# Fitting a minibinder to a flavodoxin-like domain

The starting design is a 91-residue minibinder, with three strands and three helices, that lies along exposed strands of a flavodoxin-like domain-containing protein from Bacteroidales.

Target sequence: MNILFQPIFAPNQMKIKCLMKATVLYYSRRGKTAGYAREIAMYLWSKGLDVSLSFLTDYDPEKLSGTDFLFTGCWTCGWFVIGQHPHRRWKEFSRKLSGVIPADRTLLFTTYKFRTGSLFGQMKKTLHIPRSVRVPCLSSKTGFLTKENKELLDQFIHS

Starting binder sequence: ELKISLMIIDPGESRNHNVTVKSKKKARRVRRILRKLARAEAKPDSEKNRKRKRRLVRRLLRVLGLFSKAQRERIVEGLEKGDTWLLVRMN

The two are predicted to dock like this:
């Protein structure tokens, strides 16, 4: 039975701590990317954030304005080791989110079989994020969070 | 007062519920349920232990005033099958 009890730090240890909201939006039909998105959401929640996890195509873009952090991703499409790109449905729906969350509060993620190639660059382009703005990118072959993924997430939510 | 957060994760979405329990008596009951549920999670898997966890989850959700009876049964079923996650945090 999947029941987790998560400790939080005591509120009186943080003089300026604000409860922040993270929205995790993913496109996936089968397992791996959905599992990765769930892993990200559970990790963020364990850090004390208020977290919303939703399938991208079911999400009402009007709800995003109340969010501090945007996390979005899909699996890596492509032909074997070439032509890596985000799924067409991810591109279609993520365009509706462009400009709502600042680029420095946006994180991109994917799962992949061989490599990610130009996937993240194309995701940035779809979201109209300037090339000069660096965006954290998480990737996983297995759909589980690595130690490196967790470190990047920690740095991102505390920046 | 006792502030409690739940996140329920299903295959396509999550749902967050923040509940403030103002009654001292009700807060003691909720804490007792959570202690019992934590103890049950620490025990080896058995049909008896699964039955106990199901009862405790139903009771927790009911005492917190969350969901209909039918919705609570669907949550418990999903938790049992492994399709659903329940995360609980005291704030």
């Amino acid at each position: 039975m999947n029941i987790l009890f998560q400790p939080i730090f005591a509120p009186n240890q943080m003089k300026i701590k604000c409860l922040m909201k993270a929205t995790v939006l993913y496109y996936s039909r089968r397992g791996k990317t959905a599992g990765y998105a769930r892993e990200i959401a559970m990790y963020l929640w364990s850090k004390g954030l208020d977290v919303s996890l939703s399938f991208l195509t079911d999400y009402d873009p009007e709800k995003l304005s109340g969010t501090d952090f945007l996390f979005t991703g899909c699996w890596t499409c492509g032909w074997f080791v070439i032509g890596q790109h985000p799924h067409r449905r991810w591109k279609e729906f993520s365009r509706k989110l462009s400009g709502v969350i600042p680029a420095d509060r946006t994180l991109l993620f994917t799962t992949y079989k061989f490599r990610t190639g130009s996937l993240f660059g194309q995701m940035k382009k779809t979201l109209h994020i300037p090339r000069s703005v660096r965006v954290p990118c998480l990737s996983s072959k297995t759909g589980f969070l690595t130690k490196e993924n967790k470190e990047l997430l920690d740095q991102f939510i505390h920046s | 007062e006792l502030k409690i957060s739940l996140m329920i994760i299903d295959p396509g979405e999550s749902r967050n519920h923040n509940v403030t329990v103002k009654s001292k008596k009700k807060a003691r009951r909720v804490r007792r349920i959570l202690r019992k549920l934590a103890r049950a999670e620490a025990k080896p898997d058995s049909e008896k232990n699964r039955k106990r966890k199901r009862r405790l989850v139903r009771r927790l959700l009911r005492v917190l005033g969350l969901f209909s009876k039918a919705q609570r049964e669907r949550i418990v079923e999903g938790l049992e099958k492994g399709d659903t996650w329940l995360l609980v945090r005291m704030n």

Every structure and every effect on binding described here is computed rather than measured.

The binder makes backbone hydrogen bonds in two regions. Its third strand pairs with the target's Asn2, Leu4 and Gln6, while its Gly12 and Ser14 pair with the target's Phe55 and Leu53. Between these regions, binder Met7, Ile9, Trp85 and Leu87 cover a target helix bearing Arg38, Met42 and Trp45. The binder's helices gather around the target's Met1 and Ile3.

Each mutant is built on the working design, meaning the best one so far, and is compared with it.

## The paired strands

Is predicted binding preserved, improved or reduced by W85Y? Improved. Trp85, on the binder's third strand, rests against the target's Asn2, Arg38 and Met42. Tyrosine keeps that packing and adds a hydrogen bond to Arg38, while binder Arg89 settles against the target's Gln6. A ring tipped with a hydroxyl probably suits a site where methionine and arginine lie together. W85Y enters the working design.

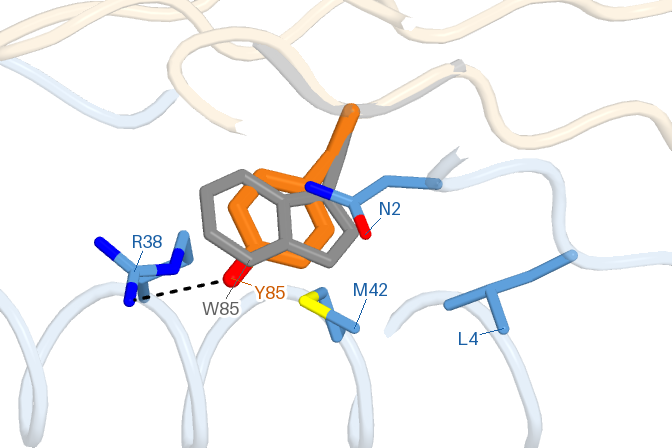
W85Y, with the old side chain in gray, the new one in orange, and target Asn2, Leu4, Arg38 and Met42 in blue. Throughout, dashed lines are the polar contacts of just the one model drawn; the text follows the consensus of the predictions, so the two can differ.

Does S14F make this a worse binder than the working design? Yes, it is predicted to bind far worse. Ser14, on the second strand, pairs with the target's Leu53 and also hydrogen-bonds to that residue's backbone through its side chain. The mutant cannot be placed on the target with confidence. Phenylalanine has no hydroxyl, and its bulk plausibly forces the strands apart, so Ser14 stays.

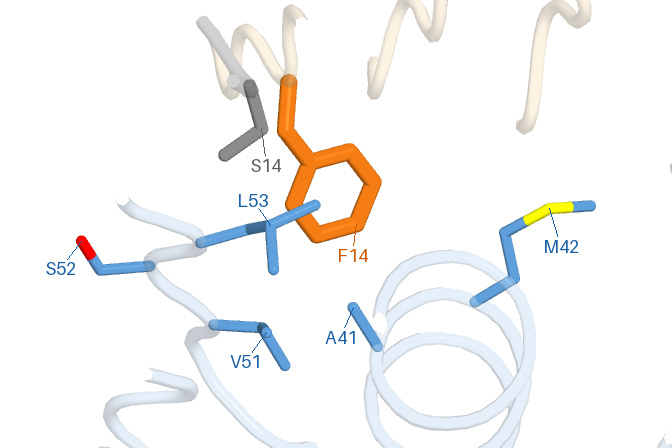
S14F beside target Val51, Ser52 and Leu53.

Is L87A likely to harm binding? No, it is predicted to be neutral. Leu87, on the third strand, touches the target's Leu4, Met42 and Trp45, and alanine still reaches Leu4 and Trp45. Elsewhere, binder Ile9 gains packing on target Leu53, and binder Gly82 loses its hydrogen bond to target Asn2. The full leucine side chain seems dispensable, but with nothing gained overall, the working design keeps it.

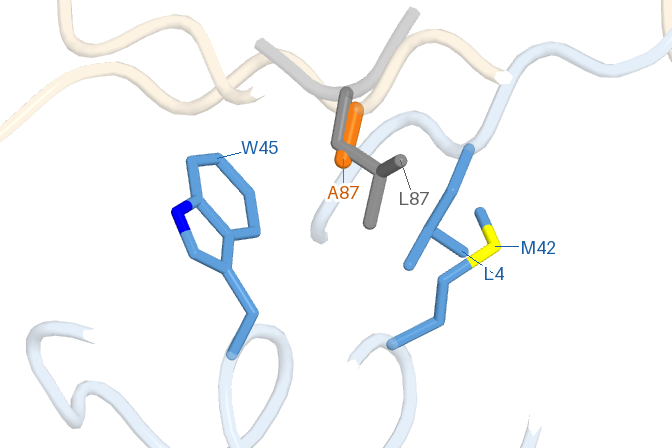
L87A facing target Leu4, Met42 and Trp45.

## The first helix and the hairpin

Can you tell whether E41M gains or loses affinity? Neither, by prediction. In the working design, Glu41 on the binder's first helix only grazes the target's Met1, Ile3 and Phe5. Methionine packs against Met1 and Ile3, and binder Leu86 also picks up Ile3. These added nonpolar contacts bring no clear benefit, and the substitution is not kept.

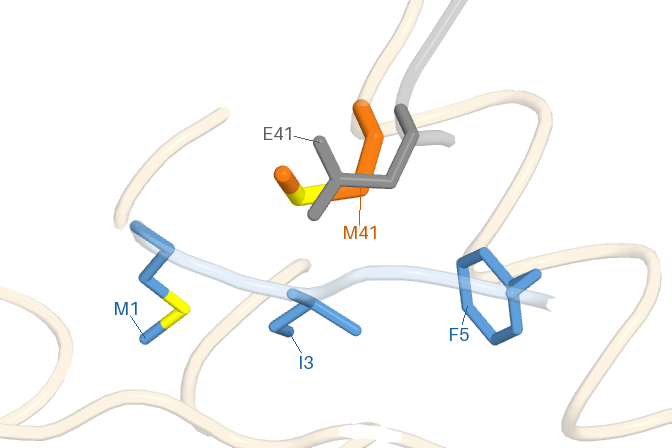
E41M near target Met1, Ile3 and Phe5.

Would you call G12M better, worse or a tie? Worse, in the prediction. Gly12 sits in the hairpin loop between the binder's first two strands, where its backbone hydrogen-bonds to the target's Tyr26 and Phe55. Methionine loses those bonds and merely brushes Tyr26, Ser54, Phe55 and Asp58.

New hydrogen bonds from binder Pro11 to target Tyr26 and from binder Asn16 to target Trp45 do not make up for this, and binder Ser5 slips off Trp45. The loop may need glycine's flexibility or small size to approach closely. Gly12 remains.

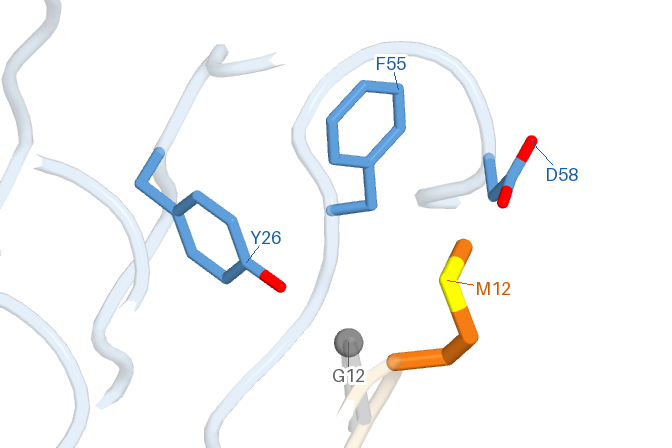
G12M next to target Tyr26, Phe55 and Asp58.

What does E41A do to predicted binding: preserve, improve or reduce it? It preserves it. The light touch of binder Glu41 on the target's Met1, Ile3 and Phe5 gives way to no lasting contact at all. This suggests that the glutamate contributes little, and that simply removing its charge does not help. The working design is unchanged.

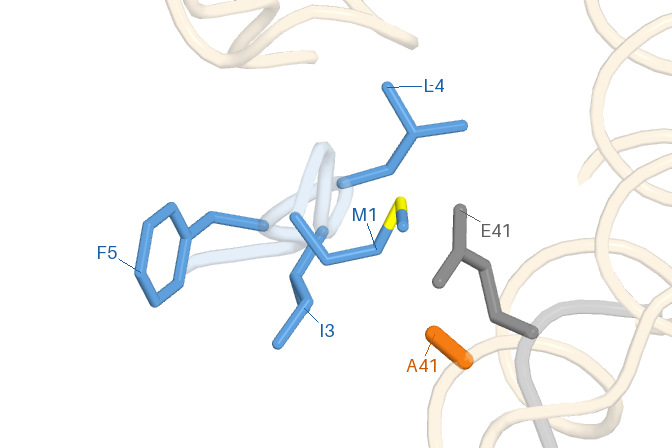
E41A with target Met1, Ile3, Leu4 and Phe5.

Is the N16M mutant a worse binder than the working design? Yes, far worse by prediction. The side chain of Asn16, on the second strand, hydrogen-bonds to the backbone of the target's Val51. With methionine there, no reliable binding arrangement emerges. An exposed strand edge offers polar groups that an amide can satisfy and methionine cannot readily serve, which may explain the loss. Asn16 is retained.

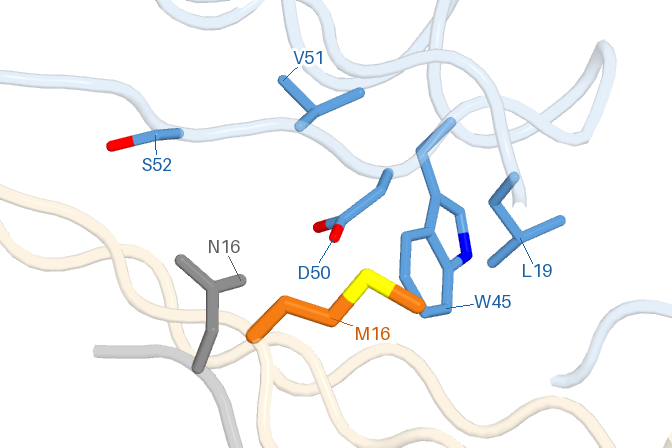
N16M among target Trp45, Asp50, Val51 and Ser52.

Should we expect L6Q to hurt binding? Yes, it is predicted to be harmful. Leu6, on the first strand, has only a glancing contact with the target's Trp45, yet the mutant's placement becomes uncertain. So slight a contact does not explain the result. Leucine may support the binder's own fold, and it stays.

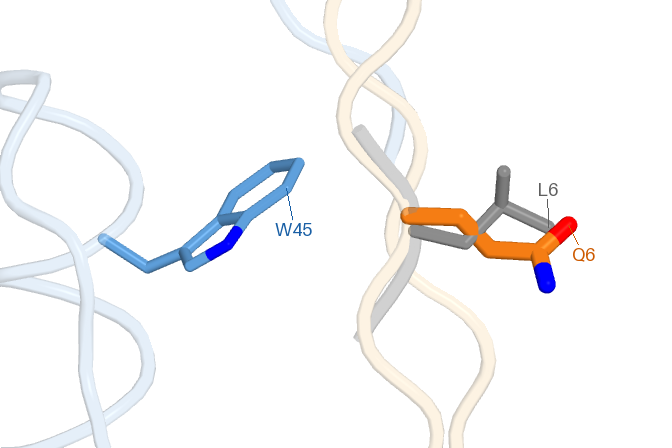
L6Q near target Trp45.

Does M7R gain or lose affinity relative to the working design? It loses a great deal of predicted affinity. Met7, on the first strand, lies against the target's Trp45 and Val51, and the arginine mutant finds no dependable fit. Burying a charge against these nonpolar side chains is probably costly, so the substitution is dropped.

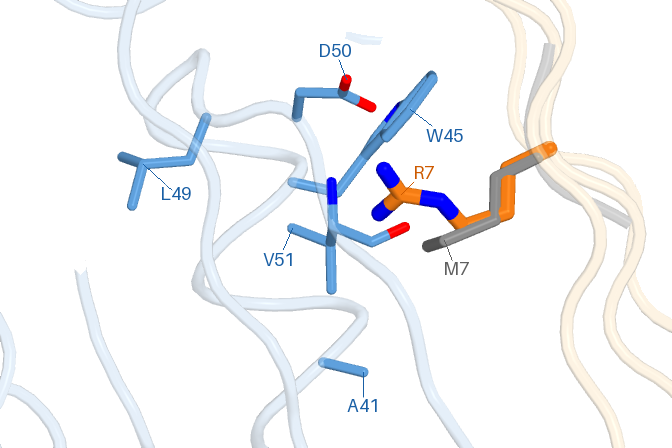
M7R laid onto the working design's pose, with target Ala41, Trp45 and Val51.

Better, worse or a tie: where does E41N fall? A predicted tie. Where binder Glu41 hardly meets the target, asparagine hydrogen-bonds to the backbone of target Ile3 and packs on Phe5. A new hydrogen bond need not be a net gain, since both partners must give up water to form it. The working design keeps Glu41.

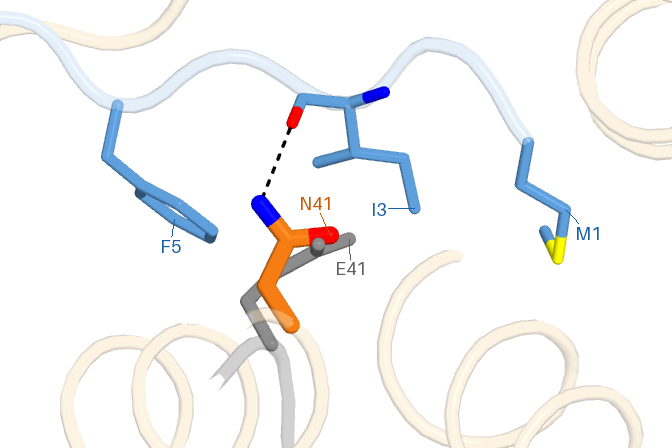
E41N alongside target Met1, Ile3 and Phe5.

## The face of the target helix

With M7F, is predicted binding preserved, improved or reduced? Improved. Phenylalanine keeps the packing of binder Met7 on the target's Trp45 and Val51 and extends it to Ala41. Binder Asn16 gains a hydrogen bond to Trp45, although binder Arg89 loses contact with the target's Gly48 and Leu49. Taken with the arginine result, this suggests a nonpolar hollow that a flat ring fills more completely. M7F is carried forward.

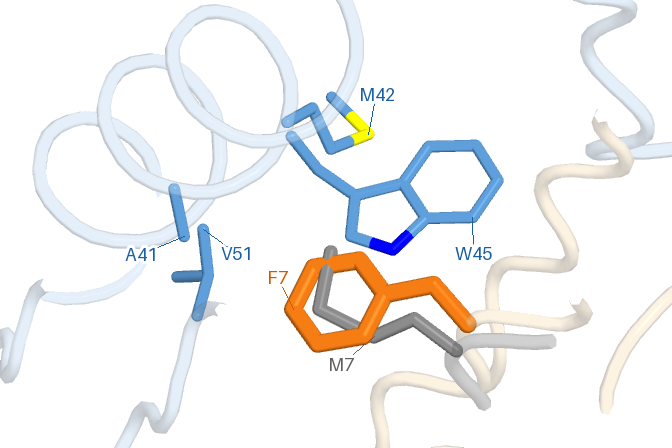
M7F against target Ala41, Met42, Trp45 and Val51.

Does I9M leave us with a worse binder? Yes, it is predicted to bind far worse. Ile9, on the first strand, packs on the target's Arg38 and Met42, whereas methionine keeps Met42 and trades Arg38 for Leu53. Binder Tyr85 also loses its hydrogen bond to Arg38 and its packing on Met42.

Fresh contacts from binder Asn16 to target Asp50 and from binder Val88 to target Phe5 do not compensate. Isoleucine's branched shape may organize the cluster around Arg38 in a way that a flexible chain cannot. Ile9 stays.

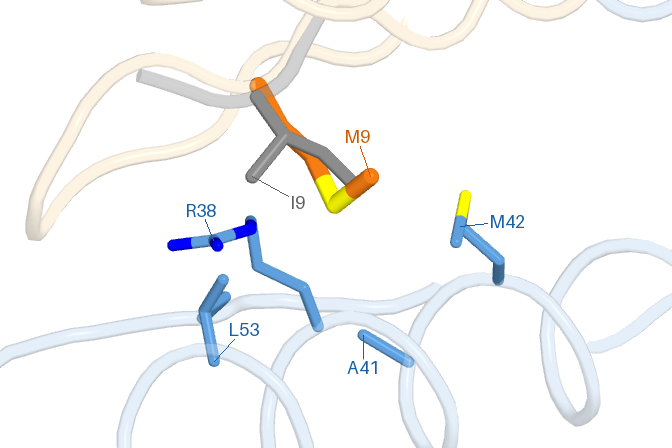
I9M with target Arg38, Ala41, Met42 and Leu53.

## Around the target's N-terminal segment

Is V88I likely to be harmful? No, it is predicted to be beneficial. Val88, on the third strand, makes backbone hydrogen bonds with the target's Leu4 and Gln6. Isoleucine keeps them and also packs on the target's Phe5. Both amino acids branch at the beta carbon and favor strands, so the extra carbon probably adds reach without disturbing the pairing. V88I joins the working design.

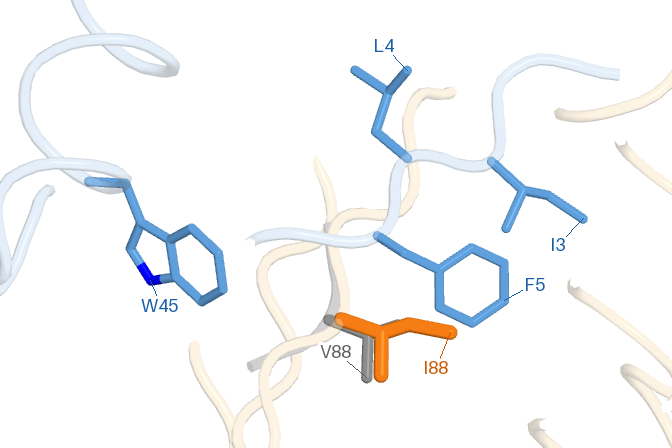
V88I beside target Ile3, Leu4, Phe5 and Trp45.

Can you say whether E41Q gains or loses affinity? It gains predicted affinity. Binder Glu41 still only skims the target, but glutamine hydrogen-bonds to the backbone of the target's Met1 and Ile3. Its amide can donate hydrogen bonds, which a charged glutamate cannot.

Since methionine, alanine and asparagine all tied, the benefit may require both an amide and enough length to place it well. Those mutants were built on an earlier working design, however, so the comparison is imperfect. E41Q is kept.

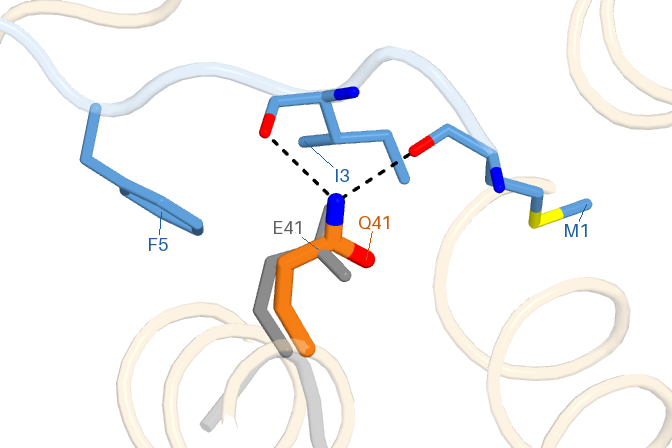
E41Q facing target Met1, Ile3 and Phe5.

How would you rate P11N+R54K+L79A: better, worse or a tie? Better, as predicted by the modelling. In the hairpin loop, binder Pro11 grazes the target's Tyr26 and Phe55, and asparagine grazes only Phe55. On the second helix, Lys54 packs on the target's Met1, which Arg54 scarcely reaches. On the third helix, Ala79 gives up leucine's packing on Met1, keeps Ile3, and forms a backbone hydrogen bond with the target's Asn2.

Binder Phe7, Ile9 and Glu13 gain packing on target Met42, Leu53 and Phe55, respectively. Meanwhile, binder Gly12 loses its bond to Phe55, Leu37 leaves Ile3, and Gln41 loses its bond to Met1. The interface seems to resettle broadly, and no single substitution can take the credit. All three are kept.

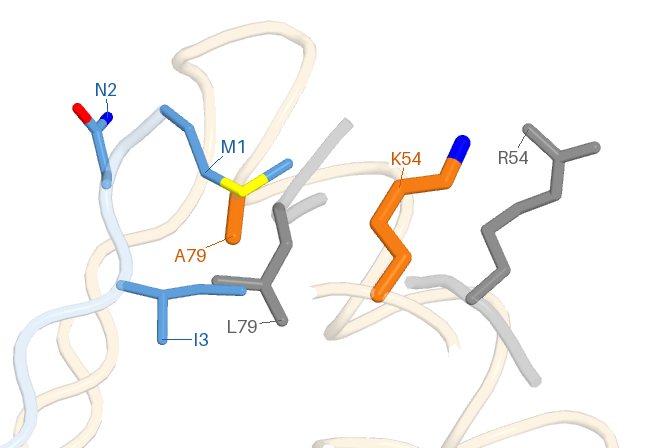
L79A and R54K around target Met1, Asn2 and Ile3.

## The interface as a whole

The best design overall is the starting binder with M7F+P11N+E41Q+R54K+L79A+W85Y+V88I. It is predicted to bind far better than the start, with a confidently modelled interface.

Final binder sequence: ELKISLFIIDNGESRNHNVTVKSKKKARRVRRILRKLARAQAKPDSEKNRKRKKRLVRRLLRVLGLFSKAQRERIVEGAEKGDTYLLIRMN

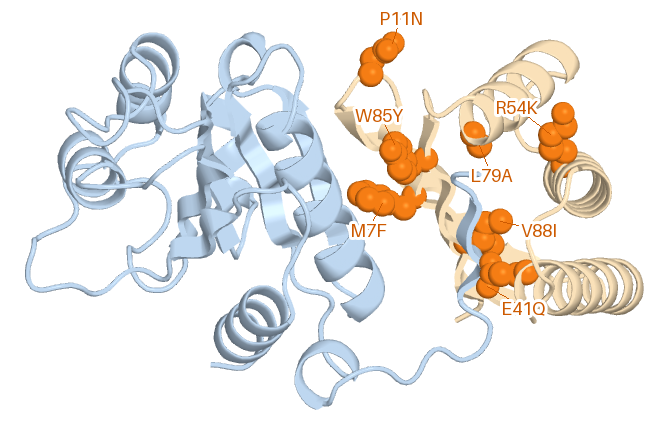
The whole final complex, with the target in pale blue, the binder in pale orange, and the side chains that differ from the start as orange spheres.

What does this target want from a binder? The predictions favor backbone pairing with its Asn2, Leu4 and Gln6 on one side and its Leu53 on the other. Along that second edge, they favor small, polar Ser14 and the amide of Asn16 for bonding to the target's backbone, with flexible Gly12 in the adjoining loop.

Over the target helix, they favor aromatic Phe7 against Ala41, Met42, Trp45 and Val51, branched Ile9 against Arg38 and Met42, and Tyr85 to both pack on and bond to Arg38. Near the target's N-terminus, they favor Ile88 against Phe5 and a long, neutral amide at binder position 41, which in the final model bonds to the backbone of Phe5. Binder Asn11, Lys54 and Ala79 are supported only as a group, and position 87 tolerates a smaller side chain.

The predictions argue against arginine at binder position 7, glutamine at 6, methionine at 9, and large nonpolar side chains at 12, 14 or 16. Added hydrophobic bulk is favored where it fills out a nonpolar contact, and disfavored where it displaces hydrogen bonds to the target's backbone.